Target, the plasmid stabilization system protein from the TACK group: MLAVKIHKSALKELNSLPTNMRSKILYACKSMTNDPFEGDVKPLTGLSGVFRKRVGDYRIAFSVNFAANEVLIIKIGKREKFYEEL

Starting antibody Fv, numbered sequentially along each chain: VH: EVQLQQSGPGLVKPSQTLSLTCAISGDSMSKSVGYYNWIRQSPSRGLEWLGRTVPNIRNGNDYAVSVKSRITINPDTSKNQFSLQLNSVTPEDTAVYYCARRVLPSDSDNDPEIKIVWGQGTMVTVSS VL: QAVVTQPASVSGSPGQSITISCTGTSSDVGNLKYVSWYQQHPGKAPKLIIYEVSKRPSGISYRFSGSKSGNTASLTISGLQAEDEANYYCSSSSNMRSFGGGTKVTVL

Here is the predicted structure of the unmutated complex.
Amino acid sequence: MLAVKIHKSALKELNSLPTNMRSKILYACKSMTNDPFEGDVKPLTGLSGVFRKRVGDYRIAFSVNFAANEVLIIKIGKREKFYEEL
Amino acid sequence: EVQLQQSGPGLVKPSQTLSLTCAISGDSMSKSVGYYNWIRQSPSRGLEWLGRTVPNIRNGNDYAVSVKSRITINPDTSKNQFSLQLNSVTPEDTAVYYCARRVLPSDSDNDPEIKIVWGQGTMVTVSS
Amino acid sequence: QAVVTQPASVSGSPGQSITISCTGTSSDVGNLKYVSWYQQHPGKAPKLIIYEVSKRPSGISYRFSGSKSGNTASLTISGLQAEDEANYYCSSSSNMRSFGGGTKVTVL
Repeated sequence: MLAVKIHKSALKELNSLPTNMRSKILYACKSMTNDPFEGDVKPLTGLSGVFRKRVGDYRIAFSVNFAANEVLIIKIGKREKFYEEL
Repeated sequence: EVQLQQSGPGLVKPSQTLSLTCAISGDSMSKSVGYYNWIRQSPSRGLEWLGRTVPNIRNGNDYAVSVKSRITINPDTSKNQFSLQLNSVTPEDTAVYYCARRVLPSDSDNDPEIKIVWGQGTMVTVSS
Repeated sequence: QAVVTQPASVSGSPGQSITISCTGTSSDVGNLKYVSWYQQHPGKAPKLIIYEVSKRPSGISYRFSGSKSGNTASLTISGLQAEDEANYYCSSSSNMRSFGGGTKVTVL
């Protein structure tokens, strides 16, 4: 089981979401303890070890470190704005 | 078309090591990110995940608690293969063994279809 | 070890619809958003027929459909045909780490 940690800035993004979307995003983050690659996940080009998971109109950027047994949630945002701010 | 072809002996004596190989054709292990699994099936235990490797990510191996003291899964990206080694087998290890692969999309499509492929299966009997 | 449960068997007549249930056994994994279904004929490897609850891979008949309600996912086979007689496995994920006990479908 991987430990899922949320970067301070991503936590602020999470807490600013509408209640139903926050619940879906939180569930998606918690599911990464079993499998970070579950769902609509792909590698981010140019960022080694960094991935994005799509949840509706939102994207979750995260890194996976199997050696440290850890997933770090880096960013949460909508579609095009998400990619612009990376 | 991606295919997984299994090889290895079907009869193993108790206390010996079970060794199987899964060869991938139609795609490259070194260019994809994904899980490369070994799963076994018996009447008493059903489908049982044994472990996986993630060849392009360091320390990407994970094993089921029930076998983790006896199992090794090794990727060989130069041969486009991955192997299973299960030590100290008993008759309870008798099963059909499958390799199976799930890979992430590598580019282009924002609405990717999941890619899961299984090998043909190898019946392994552990008996004197 | 399975985190979901399935009935041991389901039967139906040709042309009918049947439904196989897949119920989560823990509230911590009770959201079945990533449920997948596999079909296995005797002597063959399992084949993915449904993923993420209701998505159908290319080449899978539209007669197979999936849904969920609460902590129960369902596979429905409409227009039942003889070749649908097989074992069907659900999993709470597509990572192949855990499977239900399987359901034998018999076509009468």

All structures and effects on binding described here are computed, not measured.

## Round 1: heavy 104, light 94

The first replacements are heavy L104M + light S94N. In CDR-H3, L104 rests against target F37, V41, P43 and F51, while S94 in CDR-L3 hydrogen-bonds to target E38 through both backbone and side chain.

Predicted affinity decreases sharply, so the starting design remains the parent. The variant cannot be placed reliably on the target. Methionine may fit the hydrophobic patch less well than branched leucine, or asparagine may be too long for serine's bonding geometry.

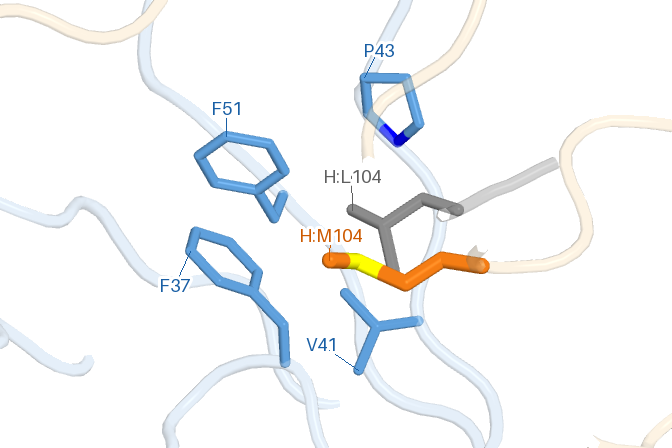
Heavy L104M beside target F37, V41, P43 and F51, with the old side chain gray, the new one orange and target residues blue. Only one of the repeated predictions is pictured each time, with dashes for its possible hydrogen bonds; some don't hold up in repeat predictions, and the text doesn't count them.

## Round 2: heavy 110, light 34

Next comes heavy N110S + light Y34P. N110 has no consistent target contact, whereas Y34 in CDR-L1 lies against target E38 and G39.

The pair scores far below the parent and is dropped. No dependable binding mode emerges. Proline is the likelier cause, since it removes an aromatic contact and constrains the backbone.

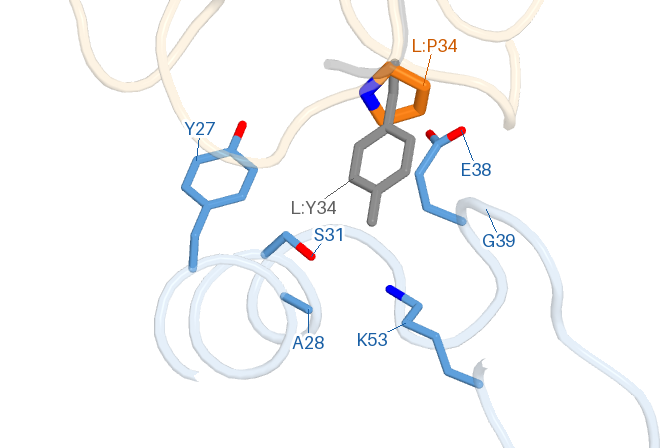
Light Y34P, overlaid on the parent's pose, near target Y27, E38 and G39.

## Round 3: heavy 57 and 110

Heavy I57T + N110D changes a CDR-H2 isoleucine that touches target F66 and a CDR-H3 asparagine with no regular partner.

The combination is predicted to be helpful and becomes the parent. T57 keeps the F66 contact, and D110 grazes target K42 and R54. An acid near these basic residues may add attraction, though the smaller, more polar threonine could also contribute.

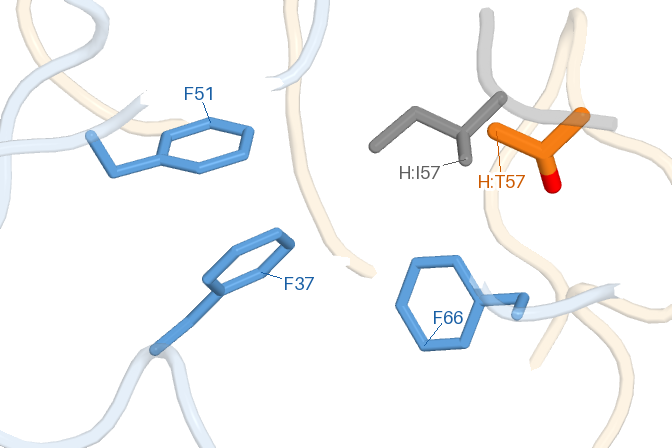
Heavy I57T with target F37, F51 and F66.

## Round 4: heavy 102 and 109

Both replacements in heavy R102S + D109G fall in CDR-H3. R102 hydrogen-bonds to the backbone of target F37 and G39, and D109 brushes target K42.

The variant comes out far behind in the prediction and is discarded. S102 loses steady contact, G109 only skims target R54, and the binder shifts. Heavy R52 gains a salt bridge to target D35, but heavy Y35 leaves that aspartate and heavy V54 leaves target F66. Serine is probably too short to replace arginine, and glycine may loosen the loop.

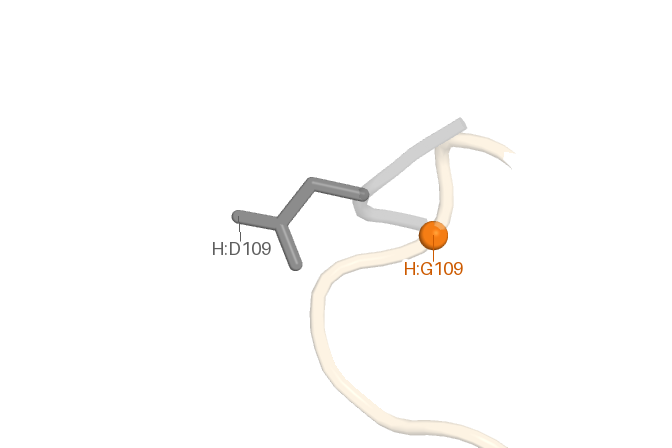
Heavy D109G, with the parent overlaid on the new pose and no target residue close enough to draw.

## Round 5: heavy 112, light 27

In heavy P112G + light S27T, the original proline lightly touches target D40 and K42, and the serine has no lasting target contact.

These replacements are predicted to be harmless but bring no gain, so the parent stays. G112 still grazes K42, and T27 remains uninvolved. Neither position appears to contribute much in this parent.

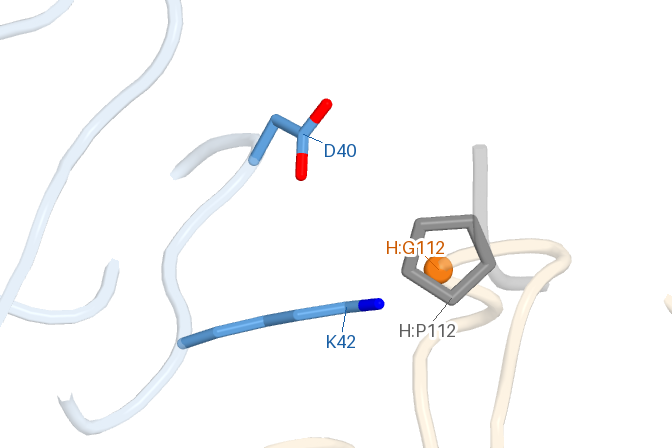
Heavy P112G near target D40 and K42.

## Round 6: heavy 34 and 55

Heavy G34S + P55S puts serines into CDR-H1 and CDR-H2, where neither original residue steadily touches the target.

Predicted affinity increases, and both are carried forward. S34 makes no regular contact and S55 only brushes target F51, but their neighbors rearrange. Heavy R52 forms a salt bridge with target D35 and meets target F37, heavy Y35 releases D35, and heavy V33 trades F37 for target P43. Glycine and proline strongly influence backbone shape, so the benefit may come from repositioned loops.

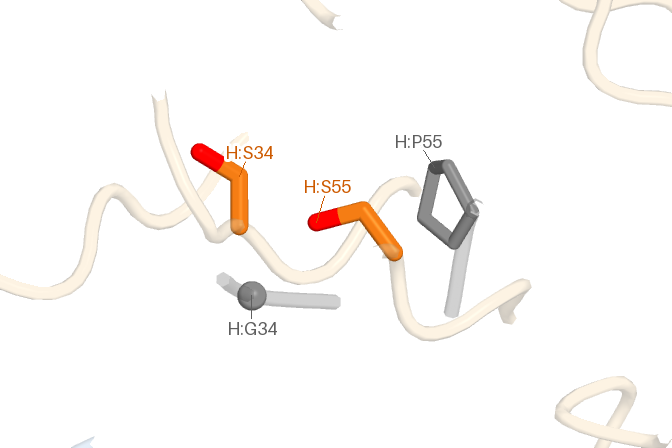
Heavy G34S + P55S, with the parent overlaid on the new pose and no target residue close enough to draw.

## Round 7: heavy 58 and 109, light 94

This round combines heavy R58P + heavy D109S + light S94P. R58 grazes target V64, D109 now forms salt bridges with target R52 and R59, and S94 bonds to target E38.

The set is expected to reduce affinity greatly and is rejected. The model finds no reliable placement. Proline lacks both the hydroxyl and the backbone NH of S94, although the lost charge or a stiffened CDR-H2 could also matter.

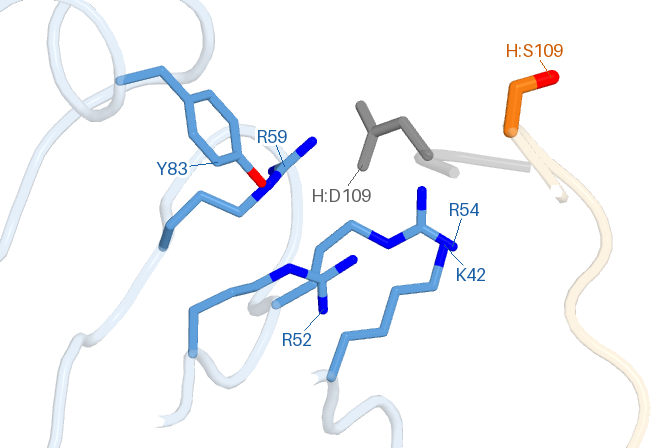
Heavy D109S, overlaid on the parent's pose, near target K42, R52, R54, R59 and Y83.

## Round 8: light 30 and 94

Light G30R + S94P replaces a CDR-L1 glycine that skims target Y27, together with the serine that holds target E38.

The variant scores far below the parent and is set aside, with its position on the target unresolved. Every variant that alters light S94 has fared badly, which suggests that its bonds to E38 matter, though none changes it alone.

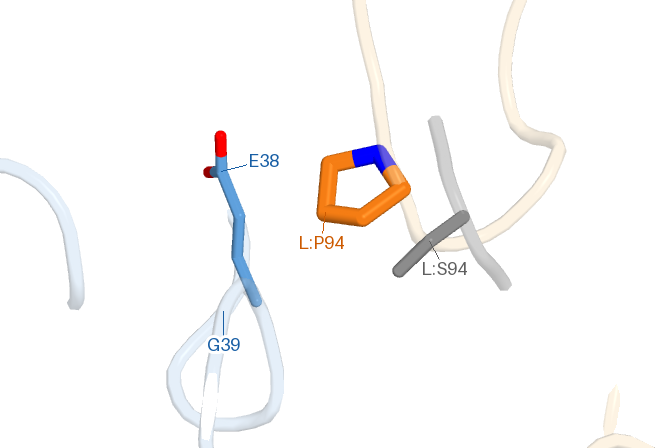
Light S94P beside target E38 and G39.

## Round 9: heavy 104 and 111, light 34

Heavy L104F + heavy D111Y + light Y34F places an aromatic residue at each site. L104 sits against target P43 and F51, D111 brushes target R54, and Y34 covers target E38 and G39.

Together they are predicted to be very harmful, and none is kept. F104 contacts target K42 and P43 but no longer F51, while light F34 preserves its packing. Y111 and heavy S106 gain backbone hydrogen bonds to K42 as heavy D110 loses its own, and heavy N59 stops packing against target N65. One plausible cause is that phenylalanine is too bulky for leucine's place beside F51.

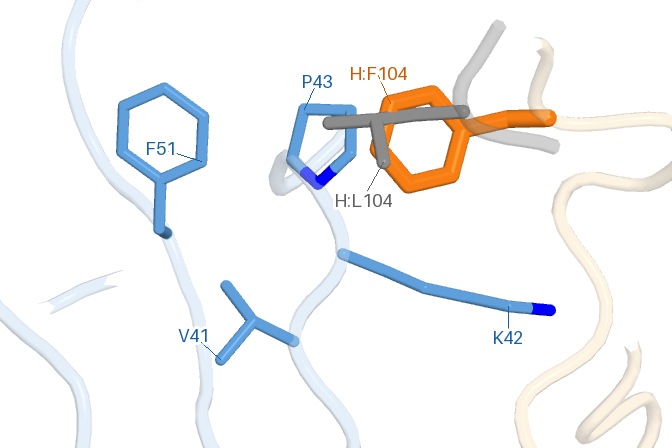
Heavy L104F with target V41, K42, P43 and F51.

## Round 10: heavy 56, 59 and 112

The replacements are heavy N56T + N59A + P112L. N56 hydrogen-bonds to target S48 and G49. N59 bonds to target N65, lies against it and A67, and pairs backbones with target F66. P112 rests on target K42.

Predicted affinity decreases steeply, so the parent is retained. With no trustworthy model of the complex, the cause is uncertain, but losing both asparagines may undo the polar network that aligns CDR-H2.

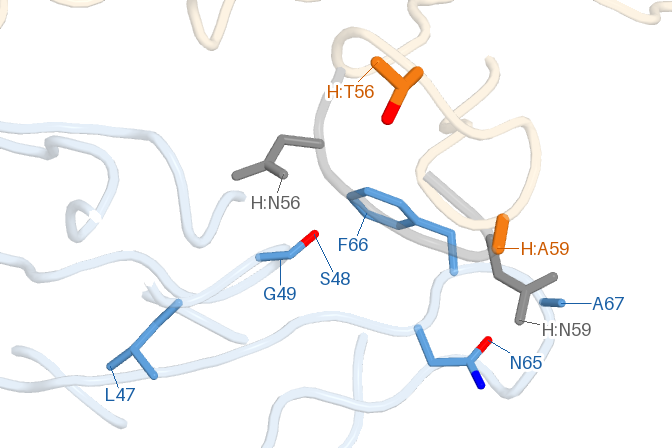
Heavy N56T + N59A, overlaid on the parent's pose, near target S48, G49, N65, F66 and A67.

## Round 11: heavy 57 and 109

Heavy T57V + D109S alters a threonine now in light contact with target G49, F51 and V64, and the aspartate paired with target R52 and R59.

The variant comes out behind in the prediction and is not kept. V57 packs against target F51 and F66, and S109 makes a backbone hydrogen bond to target K42. However, the salt bridges vanish, and heavy N59 loses its packing against target N65 and its backbone bond to F66. These losses may outweigh the added hydrophobic contact.

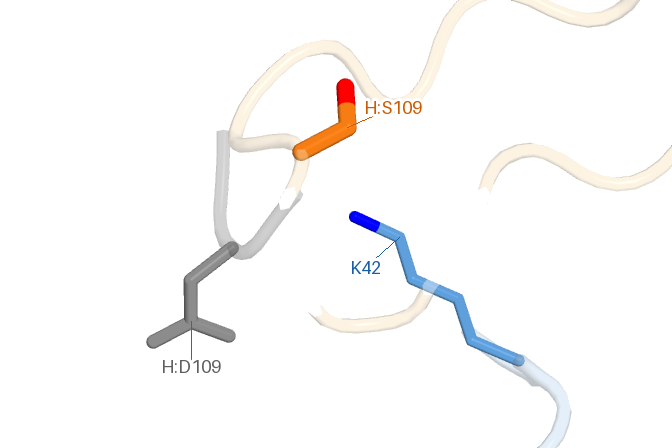
Heavy D109S near target K42, with the parent overlaid on the new pose.

## Round 12: heavy 35 and 107, light 30

Next is heavy Y35L + heavy D107E + light G30R. Y35 leans on target F37, D107 has no stable partner, and G30 grazes target Y27.

The combination is expected to enhance affinity and becomes the parent. L35 keeps the F37 contact, E107 reaches target L44 and hydrogen-bonds to target T45, and R30 lies against Y27. Heavy L104 also regains F37, perhaps because the smaller residue at heavy 35 lets the loops settle around that ring. This round alone cannot apportion the gain.

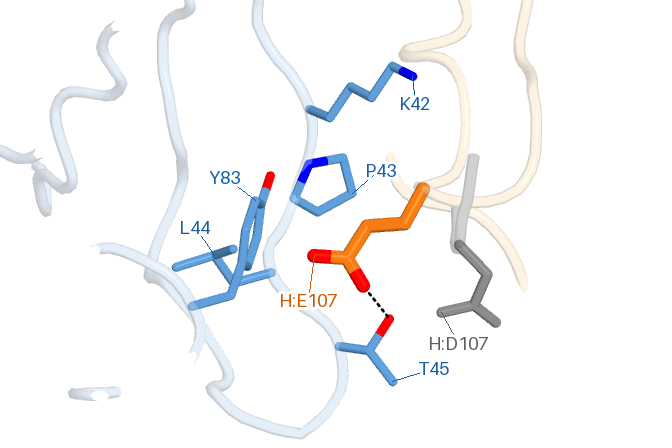
Heavy D107E with target K42, P43, L44, T45 and Y83.

## Round 13: heavy 54 and 104

Heavy V54I + L104K changes two residues that contact target F37. L104 also touches target P43 and F51.

The pair scores far below the parent and is dropped. I54 retains F37 and adds target F66, but K104 only skims target G39 and V41. Nearby, heavy P105 and E107 lose their packing against target K42 and L44, respectively. A charged lysine probably cannot settle on the hydrophobic patch and disturbs the rest of CDR-H3.

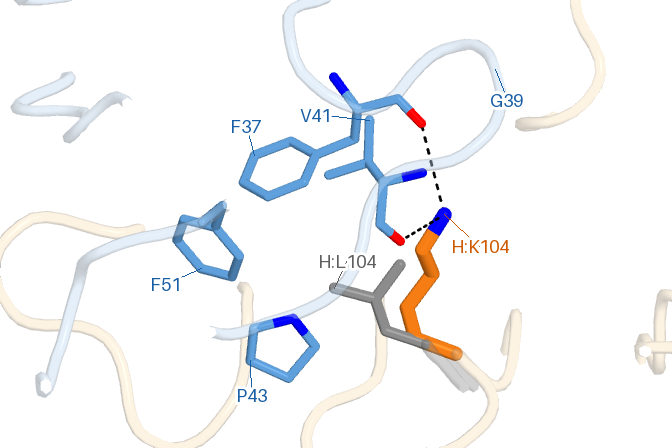
Heavy L104K with target F37, G39, V41, P43 and F51.

## Round 14: heavy 58, light 95

In heavy R58F + light N95F, the outgoing arginine brushes target V64, and the asparagine hydrogen-bonds to target D35 and the backbone of target F37.

The change is predicted to be harmful, and the parent stands. F58 remains marginal, while light F95 packs against target F37 and E38. Elsewhere, heavy V33 loses target F51. The new ring probably fails to compensate for asparagine's hydrogen bonds.

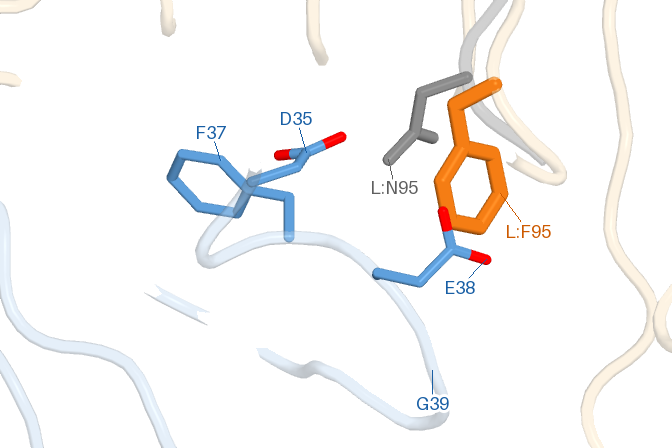
Light N95F beside target D35, F37, E38 and G39.

## Round 15: heavy 60, light 30

Heavy G60D + light R30F replaces a glycine that just reaches target F66 and the arginine lying on target Y27.

Predicted affinity decreases, so neither is adopted. D60 presses against F66, and F30 moves to target S31, N34 and E38. Heavy N59 loses its backbone bond to F66 and its packing against target N65 and A67. A side chain at heavy 60 may displace this neighbor, though the rearranged CDR-L1 could share the blame.

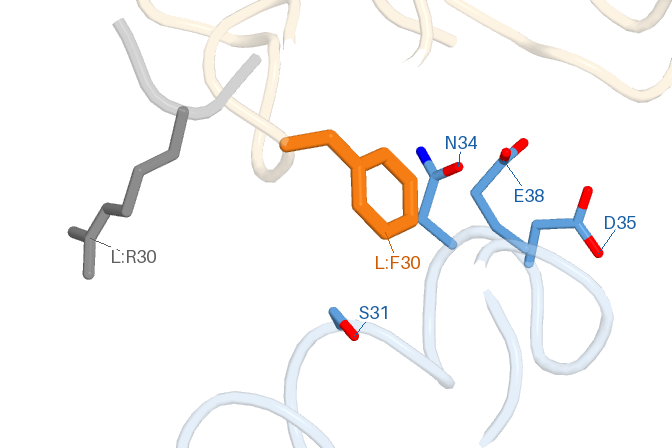
Light R30F near target S31, N34, D35 and E38, with the parent overlaid on the new pose.

## Round 16: heavy 60, light 28 and 92

This round makes heavy G60V + light D28A + light S92R. G60 and S92 lightly touch target F66 and E38, respectively, and D28 hydrogen-bonds to target Y27.

The prediction puts the variant far behind, and it is discarded. V60 meets F66, but neither light A28 nor R92 holds a target contact. Heavy N59 again loses its backbone bond to F66, consistent with a need for glycine beside it. Losing the Y27 bond may add to the cost.

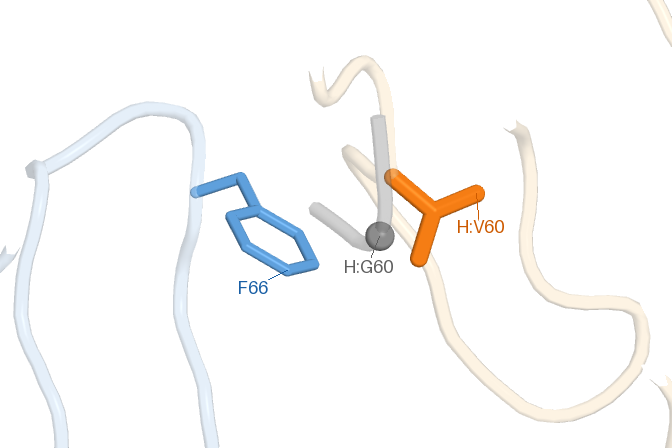
Heavy G60V beside target F66.

## Round 17: heavy 107, light 30

Heavy E107D + light R30G reverses two replacements from round 12. E107 contacts target L44 and T45, and R30 rests on target Y27.

The variant scores about level with the parent, which is retained. D107 still bonds to T45 but loses L44, and G30 only grazes Y27. Since this variant differs from the round 6 design only by heavy Y35L, that replacement probably supplies most of the gain in round 12.

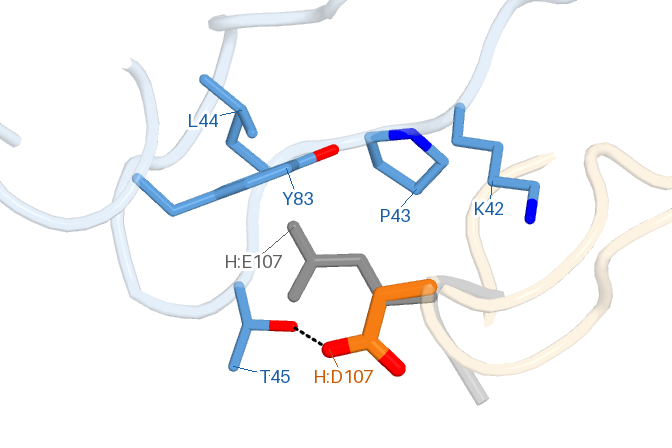
Heavy E107D with target K42, P43, L44, T45 and Y83.

## What the predictions favor

The best design is the parent established in round 12: VH: EVQLQQSGPGLVKPSQTLSLTCAISGDSMSKSVSLYNWIRQSPSRGLEWLGRTVSNTRNGNDYAVSVKSRITINPDTSKNQFSLQLNSVTPEDTAVYYCARRVLPSESDDDPEIKIVWGQGTMVTVSS VL: QAVVTQPASVSGSPGQSITISCTGTSSDVRNLKYVSWYQQHPGKAPKLIIYEVSKRPSGISYRFSGSKSGNTASLTISGLQAEDEANYYCSSSSNMRSFGGGTKVTVL

It carries heavy G34S + Y35L + P55S + I57T + D107E + N110D and light G30R. It scores far above the starting design, and its interface is predicted with confidence.

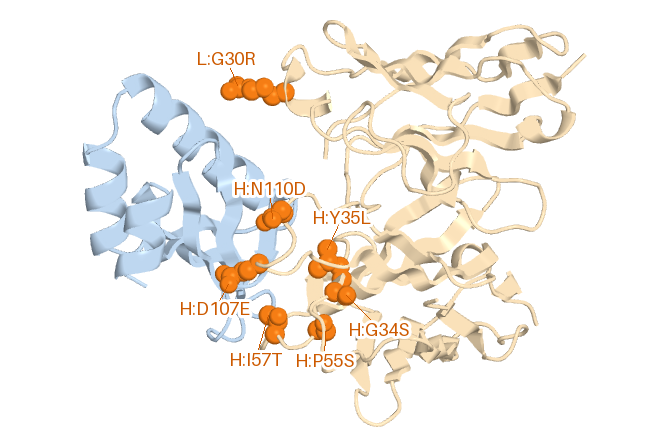
The final complex, with the target pale blue, the binder pale orange and side chains that differ from the start as orange spheres.

The predictions favor medium-sized aliphatic side chains over target F37, P43 and F51, supplied by heavy V33, L35, V54 and L104. Around this patch, they favor well-placed polar groups: light S94 for target E38, light D28 for target Y27, and light N95 with the positively charged heavy R52 and light R97 for target D35. Light Y34 covers target E38 and G39, while heavy N56 and N59 hold the target loops at S48 and F66, apparently helped by glycine at heavy 60. In CDR-H3, keeping R102 and D109 is also favored.

Because the replacements come in groups, the cautions are inferences. The predictions disfavor methionine, phenylalanine or lysine at heavy 104, proline at light 34 or 94, and extra packing gained at the expense of established hydrogen bonds and salt bridges.